A minibinder for a DUF4625 protein from Adhaeribacter aerolatus

The target was a DUF4625 domain-containing protein from Adhaeribacter aerolatus, or possibly one domain of it. Its binding site consisted mostly of strands and loops, mixing hydrophobic and small polar side chains with exposed acidic ones. All structures and binding outcomes described here came from a model, and none was measured.

Target sequence: MYLLVACKKDDKVYPIKTYLIESNEQITKMDNNWTDYLTKEIQIVKGNKSVHISLDMSATGVEGTPEIAFRAKVGTQYSNPSLVKWVTYNALEKPHAEFLIENVAAGKYDIGIQWKAITGSITTSQFHQSDSYNRVFIVEYPRN

Starting binder, 63 residues: GSDDDRAILQALAIIMIELLFRIHSSRSSSEDRRAYRRYLRLFRRIKRRYLRNQGREASEALQ

Computed backbone of the complex, before any changes:
Amino acid sequence: MYLLVACKKDDKVYPIKTYLIESNEQITKMDNNWTDYLTKEIQIVKGNKSVHISLDMSATGVEGTPEIAFRAKVGTQYSNPSLVKWVTYNALEKPHAEFLIENVAAGKYDIGIQWKAITGSITTSQFHQSDSYNRVFIVEYPRN
Amino acid sequence: GSDDDRAILQALAIIMIELLFRIHSSRSSSEDRRAYRRYLRLFRRIKRRYLRNQGREASEALQ
């Protein structure tokens, strides 16, 4: 495969950087405050980046049919929230959410997911044999 | 204090999840269901106190 990295001064292409945060810790969310769920300190070397953050979670409703809000953060920049509703009482659900934060300057940031319980309470699952992960995947794109 | 209540709620939630797994994924007993309901009542009582204290603390910080 011919490498497409430009040798010309103005056509430099930077690689995509990825980061993965996983947890098998059972964590209960029961309050309506934004708090960090899974975050990592990441150095963004060159500015004007876009950061894509995705969440895969496996969590059980501890009470009722919870509604949980998720959002991404890059330092003090926040995405719009994504709301997830557990529709069956005490059910295990596997929420997935994706977020994009643009115009990230060079710097060192805590990057990841925040959450708050709009109603109810959930507890994240330990990993089990077949499929479920609690993880945050972070992709740093070279340009907006 | 509120840190103690958060820790108690976390511990109760883990117990309740274990009971829920027993109730849903294997042959359950009425004792498991009764235990879950007892823990749920306690969880809700402590959660109400916890959330109430958070509201008071927020109001006091605004003064």

The binder laid two helices across the site. The first ran over the target's Thr28, Thr60 and Val62, and the second faced its Glu63, Met30 and Asp31. In each round, a script made swaps in the best binder so far, called the parent sequence, and the variant was compared with that parent.

Round 1. His24Met and Lys47Tyr were made together. His24 had grazed the target's Asn90, while Lys47 had packed on its Met30, formed a salt bridge with Glu63, and hydrogen-bonded to Ser121 and the Gly120 backbone. The predicted grip on the target loosened greatly, and the parent stayed. The model could not place the variant reliably. Losing the lysine's network seemed the likelier cause, though this round did not separate the swaps.

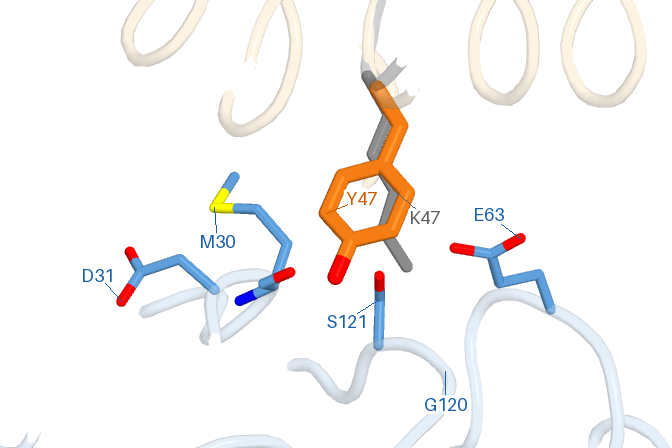
Lys47Tyr overlaid on the parent's pose near the target's Met30, Glu63 and Ser121, with the old side chain gray, the new one orange and target residues blue. Each close-up shows one of several predicted models, with close polar atoms joined by dashes; the description keeps to bonds found in a majority of the models.

Round 2. Leu51Phe enlarged a second-helix residue that had rested on the target's Asp31. In the modelled complex, the variant bound less favorably than the parent and was dropped. The ring reached the target's Met30 as well as Asp31, but binder Tyr50 lost its packing on Met30 and binder Lys47 its bond to Gly120. The extra bulk may have disturbed its neighbors.

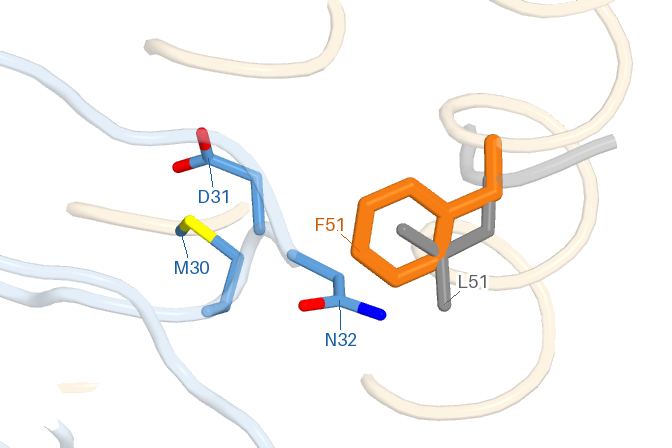
Leu51Phe beside the target's Met30, Asp31 and Asn32.

Round 3. His24Arg replaced the histidine near the target's Asn90, and Gly55Glu replaced a glycine with no lasting target contact. The pair improved predicted binding, and both swaps entered the parent sequence. The contacts did not explain this, since Arg24 only brushed Asn90 and Glu55 made no persistent contact. Glutamate favors a helix more than glycine does, but neither swap could be credited alone.

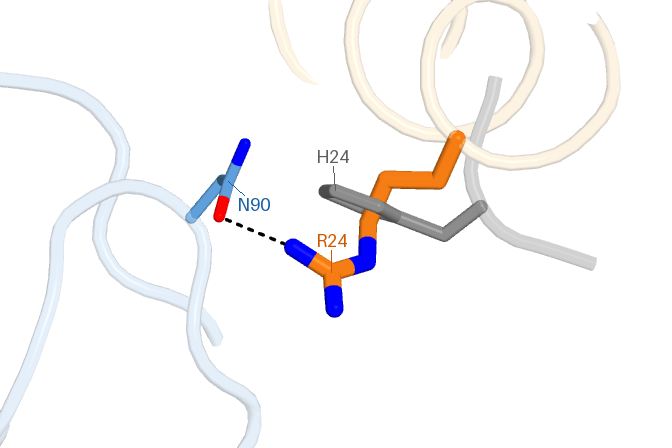
His24Arg beside the target's Asn90.

Round 4. Lys47Val removed the amine that had bonded to the target's Glu63, Ser121 and the backbones of Met30 and Gly120. With valine in place, the binder was predicted to fall far short of the parent, which was kept. No dependable binding pose emerged. A short, nonpolar side chain presumably could neither reach those oxygens nor pair with them.

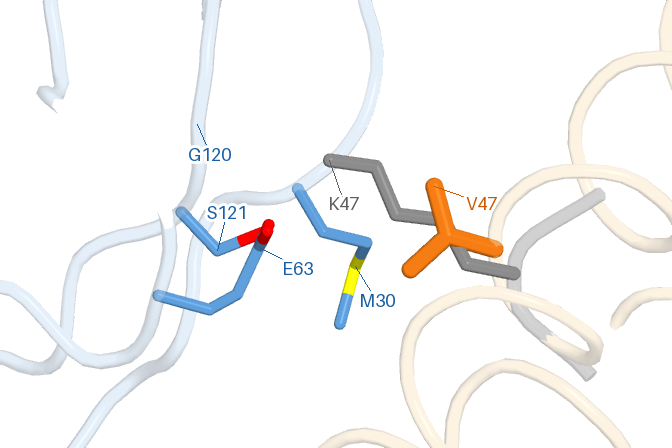
Lys47Val overlaid on the parent's pose, with the target's Met30, Glu63, Gly120 and Ser121.

Round 5. Leu51Phe was tried on the updated parent, where the leucine still lay against the target's Asp31. The computed grip loosened, so leucine stayed. This time the ring packed only on Asp31, and binder Gln54 lost a hydrogen bond to the target's Asn33. The disturbed contacts differed from those in round 2, but both results suggested that a ring fitted poorly beside this acidic loop.

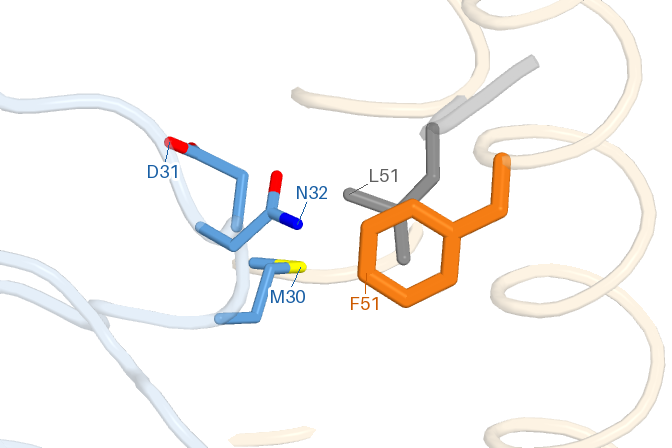
Leu51Phe with the target's Met30, Asp31 and Asn32.

Round 6. Leu20Ala shortened a first-helix side chain that had packed on the target's Asn90. The modelled variant bound about as favorably as the parent and was not adopted. Alanine still met Asn90 and also touched the target's Tyr89. The helix apparently sat close enough to this loop for a methyl group to suffice.

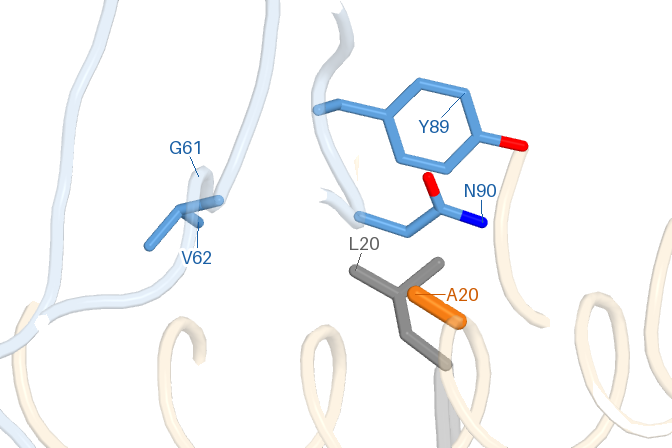
Leu20Ala among the target's Gly61, Val62, Tyr89 and Asn90.

Round 7. Leu20Ala was combined with Phe43Leu. Leu20 had contacted the target's Asn90, and Phe43 had lain against its Glu63 and Ser121. Together the swaps made predicted binding far worse, and both were discarded. Ala20 kept Asn90, while Leu43 kept Glu63 but lost Ser121. Because Leu20Ala alone had changed little, suspicion fell on the missing ring.

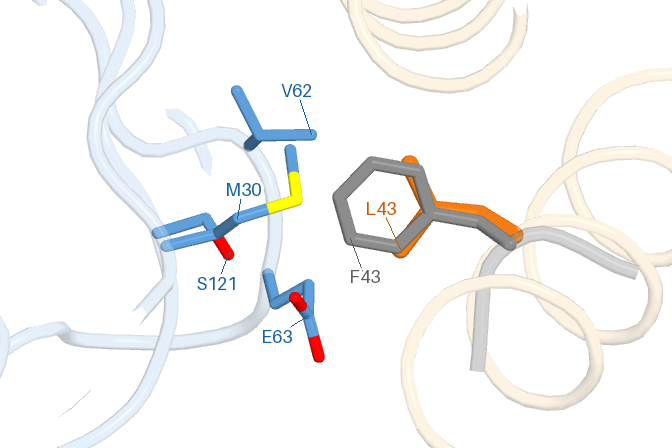
Phe43Leu near the target's Met30, Val62, Glu63 and Ser121.

Round 8. Tyr36Leu and Tyr50Phe changed a pair of second-helix tyrosines. Tyr36 had hydrogen-bonded to the backbone of the target's Val62, and Tyr50 had packed on its Met30 and Asp31. With both swaps, the binder was predicted to underperform the parent, which stayed. Phe50 preserved the packing, whereas Leu36 made no lasting target contact. That pointed tentatively to position 36, although the lost hydroxyl at 50 could also have mattered.

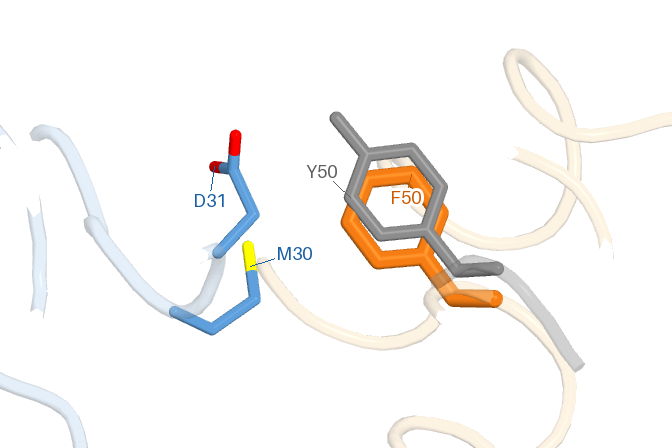
Tyr50Phe beside the target's Met30 and Asp31.

Round 9. Arg44Gln neutralized a residue that had formed a salt bridge with the target's Glu63. The predicted grip neither tightened nor loosened appreciably, and the parent was retained. Glutamine only skimmed Glu63. The bridge evidently added little, perhaps because binder Lys47 already paired with the same carboxylate.

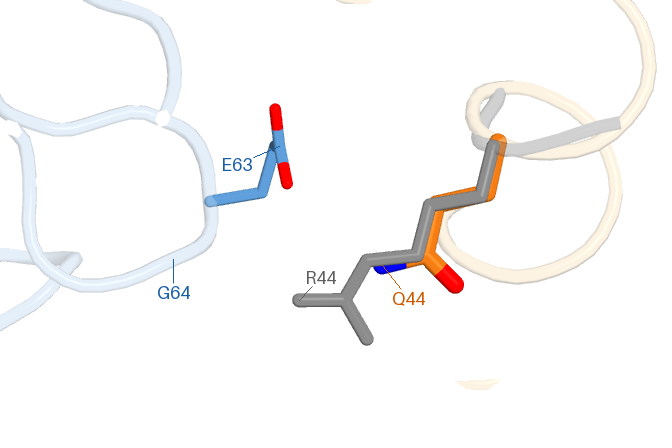
Arg44Gln beside the target's Glu63 and Gly64.

Round 10. Arg6Met changed an early first-helix residue that had packed on the target's Met30 and hydrogen-bonded to its Thr28 backbone. In the model, the variant bound less favorably than the parent and was set aside. Met6 held no consistent contact with the target. A long hydrophobic side chain may have been a poor choice where it found nothing to pack against.

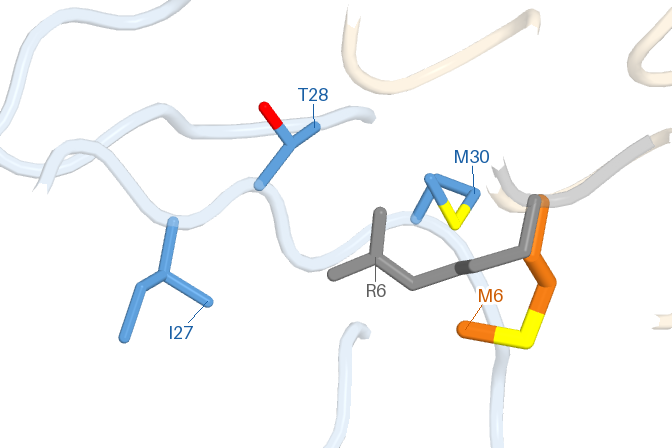
Arg6Met near the target's Ile27, Thr28 and Met30.

Round 11. Phe43Leu was made alone, replacing the ring that had packed on the target's Glu63 and Ser121. It made predicted binding much worse, so phenylalanine stayed. Leucine made only glancing contact with the target's Val62 and Glu63. This swap was enough to account for round 7, and suggested that hydrophobicity alone could not replace the ring's reach and broad, flat face.

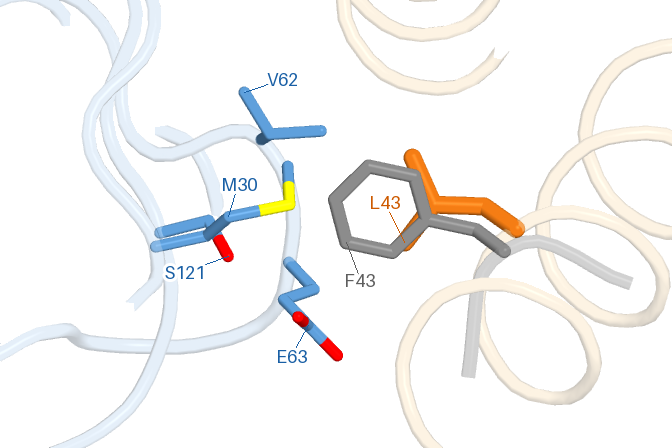
Phe43Leu with the target's Met30, Val62, Glu63 and Ser121.

Round 12. Arg44His altered the salt bridge to the target's Glu63, and Tyr50Lys replaced the ring lying on its Met30 and Asp31. The variant was expected to underperform the parent by a wide margin and was dropped. His44 hydrogen-bonded to Glu63, but Lys50 did not engage the target, despite the acidic Asp31 nearby. Binder Lys47, Leu51 and Gln54 also lost contacts. Since position 44 had tolerated glutamine, losing the ring at 50 was the more plausible cause, though it was not isolated.

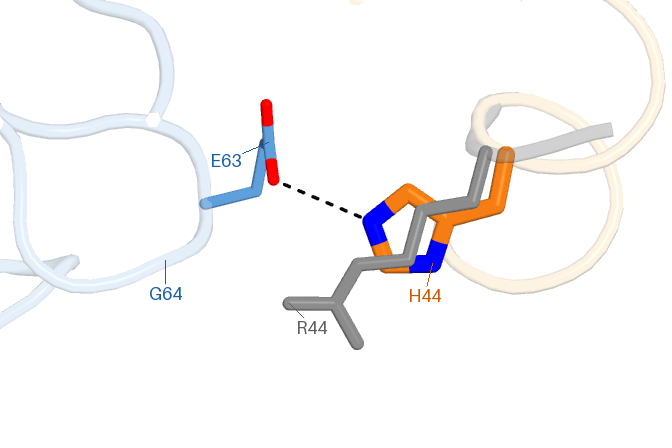
Arg44His beside the target's Glu63 and Gly64.

Round 13. Arg6Asn shortened the side chain that had touched the target's Met30 and Thr28 backbone. The predicted grip tightened, and this variant became the parent. Asn6 hardly reached Met30. Elsewhere, binder Phe21 gained packing on the target's Gln129 and binder Tyr36 a hydrogen bond to Asn90, while binder Gln10 lost bonds to Gln26 and Thr28. Methionine and asparagine had both given up arginine's contacts, with opposite outcomes, so that loss explained neither. A short polar residue may simply have suited this edge of the site.

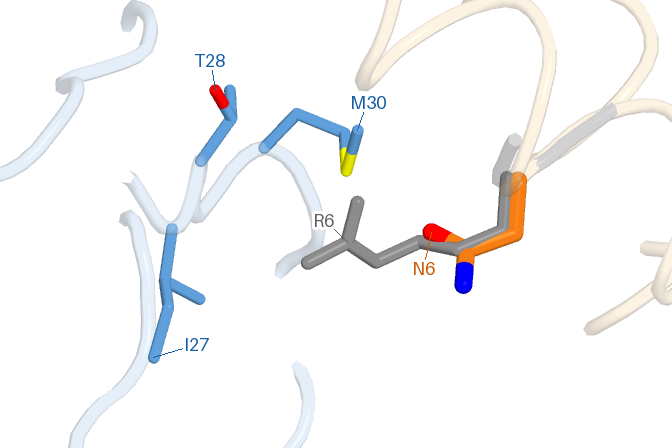
Arg6Asn near the target's Ile27, Thr28 and Met30.

Round 14. Asn6Asp added a negative charge at a position only just touching the target's Met30, and Lys47Asn shortened the residue bonded to its Glu63, Gly120 and Ser121. The modelled variant bound far less favorably than the parent and was rejected. Its placement on the target was too uncertain to read contacts from. Earlier rounds implicated position 47, leaving the aspartate's effect unknown.

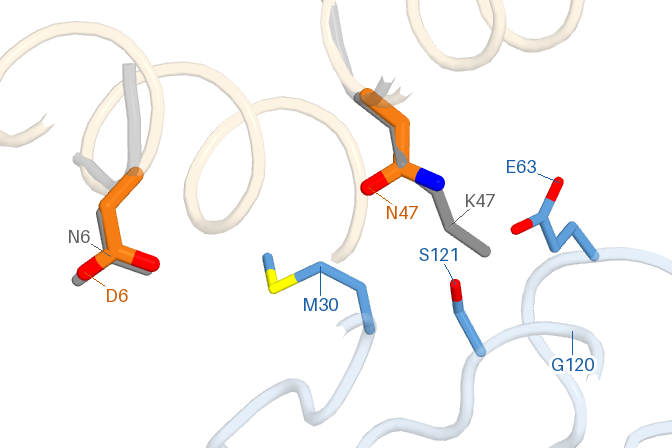
Lys47Asn and Asn6Asp overlaid on the parent's pose, with the target's Met30, Glu63, Gly120 and Ser121.

Round 15. Lys47Asn was made by itself, replacing the lysine that had packed on the target's Met30 and linked its Glu63, Gly120 and Ser121. The swap made predicted binding far worse, and lysine stayed. The model again found no convincing pose. Asparagine can donate hydrogen bonds, so polarity alone seemed insufficient. Like valine and tyrosine, it lacked a positive charge on a long, flexible stem.

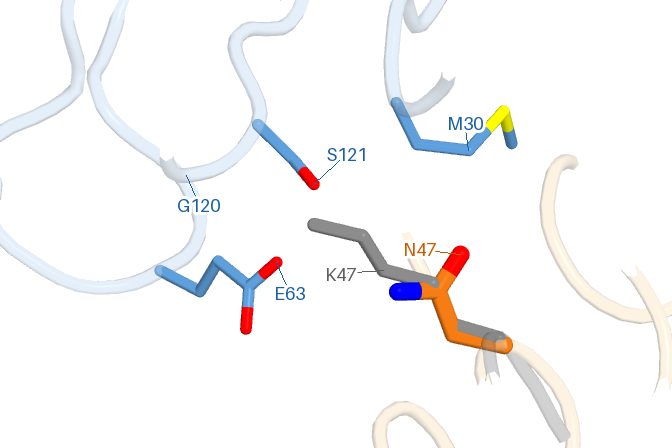
Lys47Asn overlaid on the parent's pose beside the target's Met30, Glu63, Gly120 and Ser121.

Round 16. Tyr36Phe removed the hydroxyl from a residue that had hydrogen-bonded to the target's Asn90 and Val62 backbone. With phenylalanine in place, the binder was predicted to roughly match the parent, which was kept. The ring packed on Asn90, and binder Phe43 gained contact with the target's Thr28. The hydroxyl thus looked dispensable, and any cost of leucine in round 8 more likely came from losing the ring.

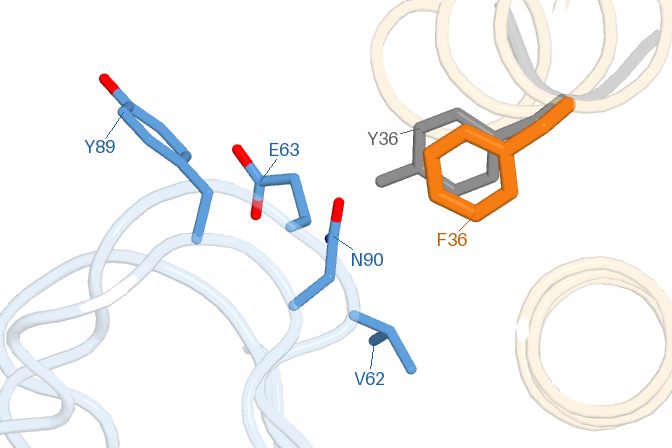
Tyr36Phe among the target's Val62, Glu63, Tyr89 and Asn90.

Round 17. Ala13Gly removed a first-helix methyl group that had packed on the target's Thr28 and Val62. The computed grip tightened, and the swap was carried forward. Glycine only lightly touched Thr28, Val62 and Thr123. Further along the helix, binder Glu18 gained a hydrogen bond to the target's Gln129 and Arg24 one to Thr60, while Leu20 took up packing on Val62 as Ile17 lost it. Glycine usually destabilizes helices, but here the freed space may have let the helix settle better against the strands.

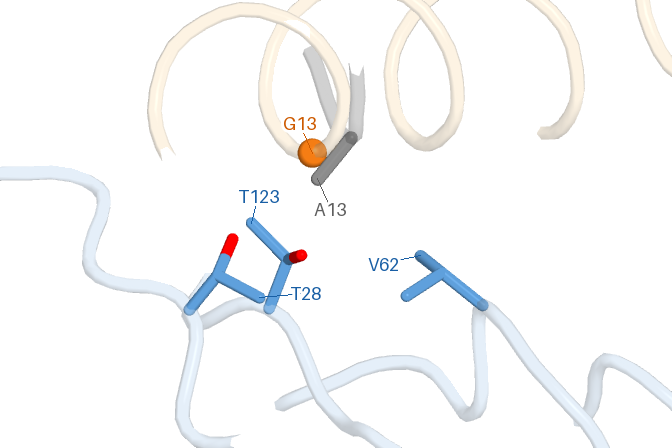
Ala13Gly facing the target's Thr28, Val62 and Thr123.

Round 18. Leu20Phe enlarged the side chain now resting on the target's Val62 and Asn90. In the modelled complex, the variant bound less favorably than the parent, so leucine stayed. The ring packed on the target's Thr60 and Asn90, and binder Arg24 lost its hydrogen bonds to those same residues. Given the earlier tolerance of alanine, crowding was the likely problem.

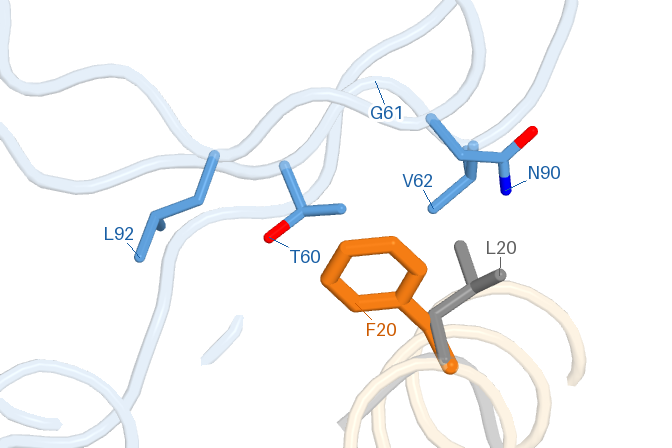
Leu20Phe among the target's Thr60, Gly61, Val62, Asn90 and Leu92.

Round 19. Gln10Leu and Arg24Phe replaced polar first-helix residues with hydrophobic ones. Gln10 had packed on the target's Thr28 and bonded to its backbone, while Arg24 had bonded to Thr60 and the Asn90 backbone and packed on Leu92. The variant was predicted to trail the parent badly and was discarded. It could not be positioned with any certainty. Neither new side chain could form those hydrogen bonds, but the cost could not be divided between them.

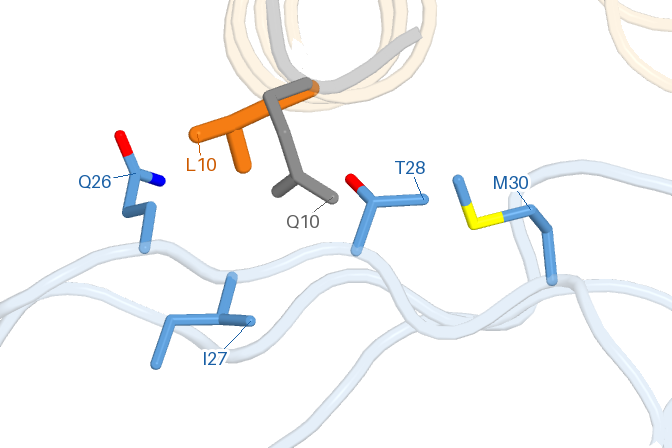
Gln10Leu overlaid on the parent's pose near the target's Gln26, Ile27, Thr28 and Met30.

The best design overall came from round 17 and carried Arg6Asn, Ala13Gly, His24Arg and Gly55Glu. It was predicted to bind far better than the starting binder, with a confidently modelled interface.

Final sequence: GSDDDNAILQALGIIMIELLFRIRSSRSSSEDRRAYRRYLRLFRRIKRRYLRNQEREASEALQ

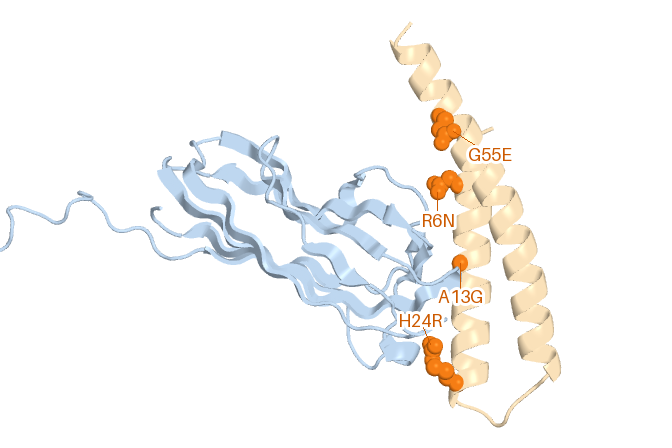
The final complex, with the target pale blue, the binder pale orange and side chains that differ from the start shown as orange spheres.

Above all, the predictions favored two residues on the binder's second helix: Lys47, reaching the target's Glu63, Gly120 and Ser121, and Phe43, covering its Thr28, Glu63 and Ser121. Shortening or neutralizing the lysine, or trading the ring for leucine, came at a large predicted cost. Aromatic rings also appeared preferable at binder positions 36, near the target's Asn90, and 50, over its Met30 and Asp31, though that evidence relied on paired swaps. Binder position 44 did not seem to need its charge.

On the first helix, the predictions favored glycine at 13, opposite the target's Thr28 and Val62, and short, polar asparagine over arginine or methionine at 6. They supported keeping hydrogen-bonding side chains at 10 and 24, with the caveat that these were only changed alongside other positions. They disfavored phenylalanine at 20 and 51, where the added bulk came with lost contacts at neighboring binder residues.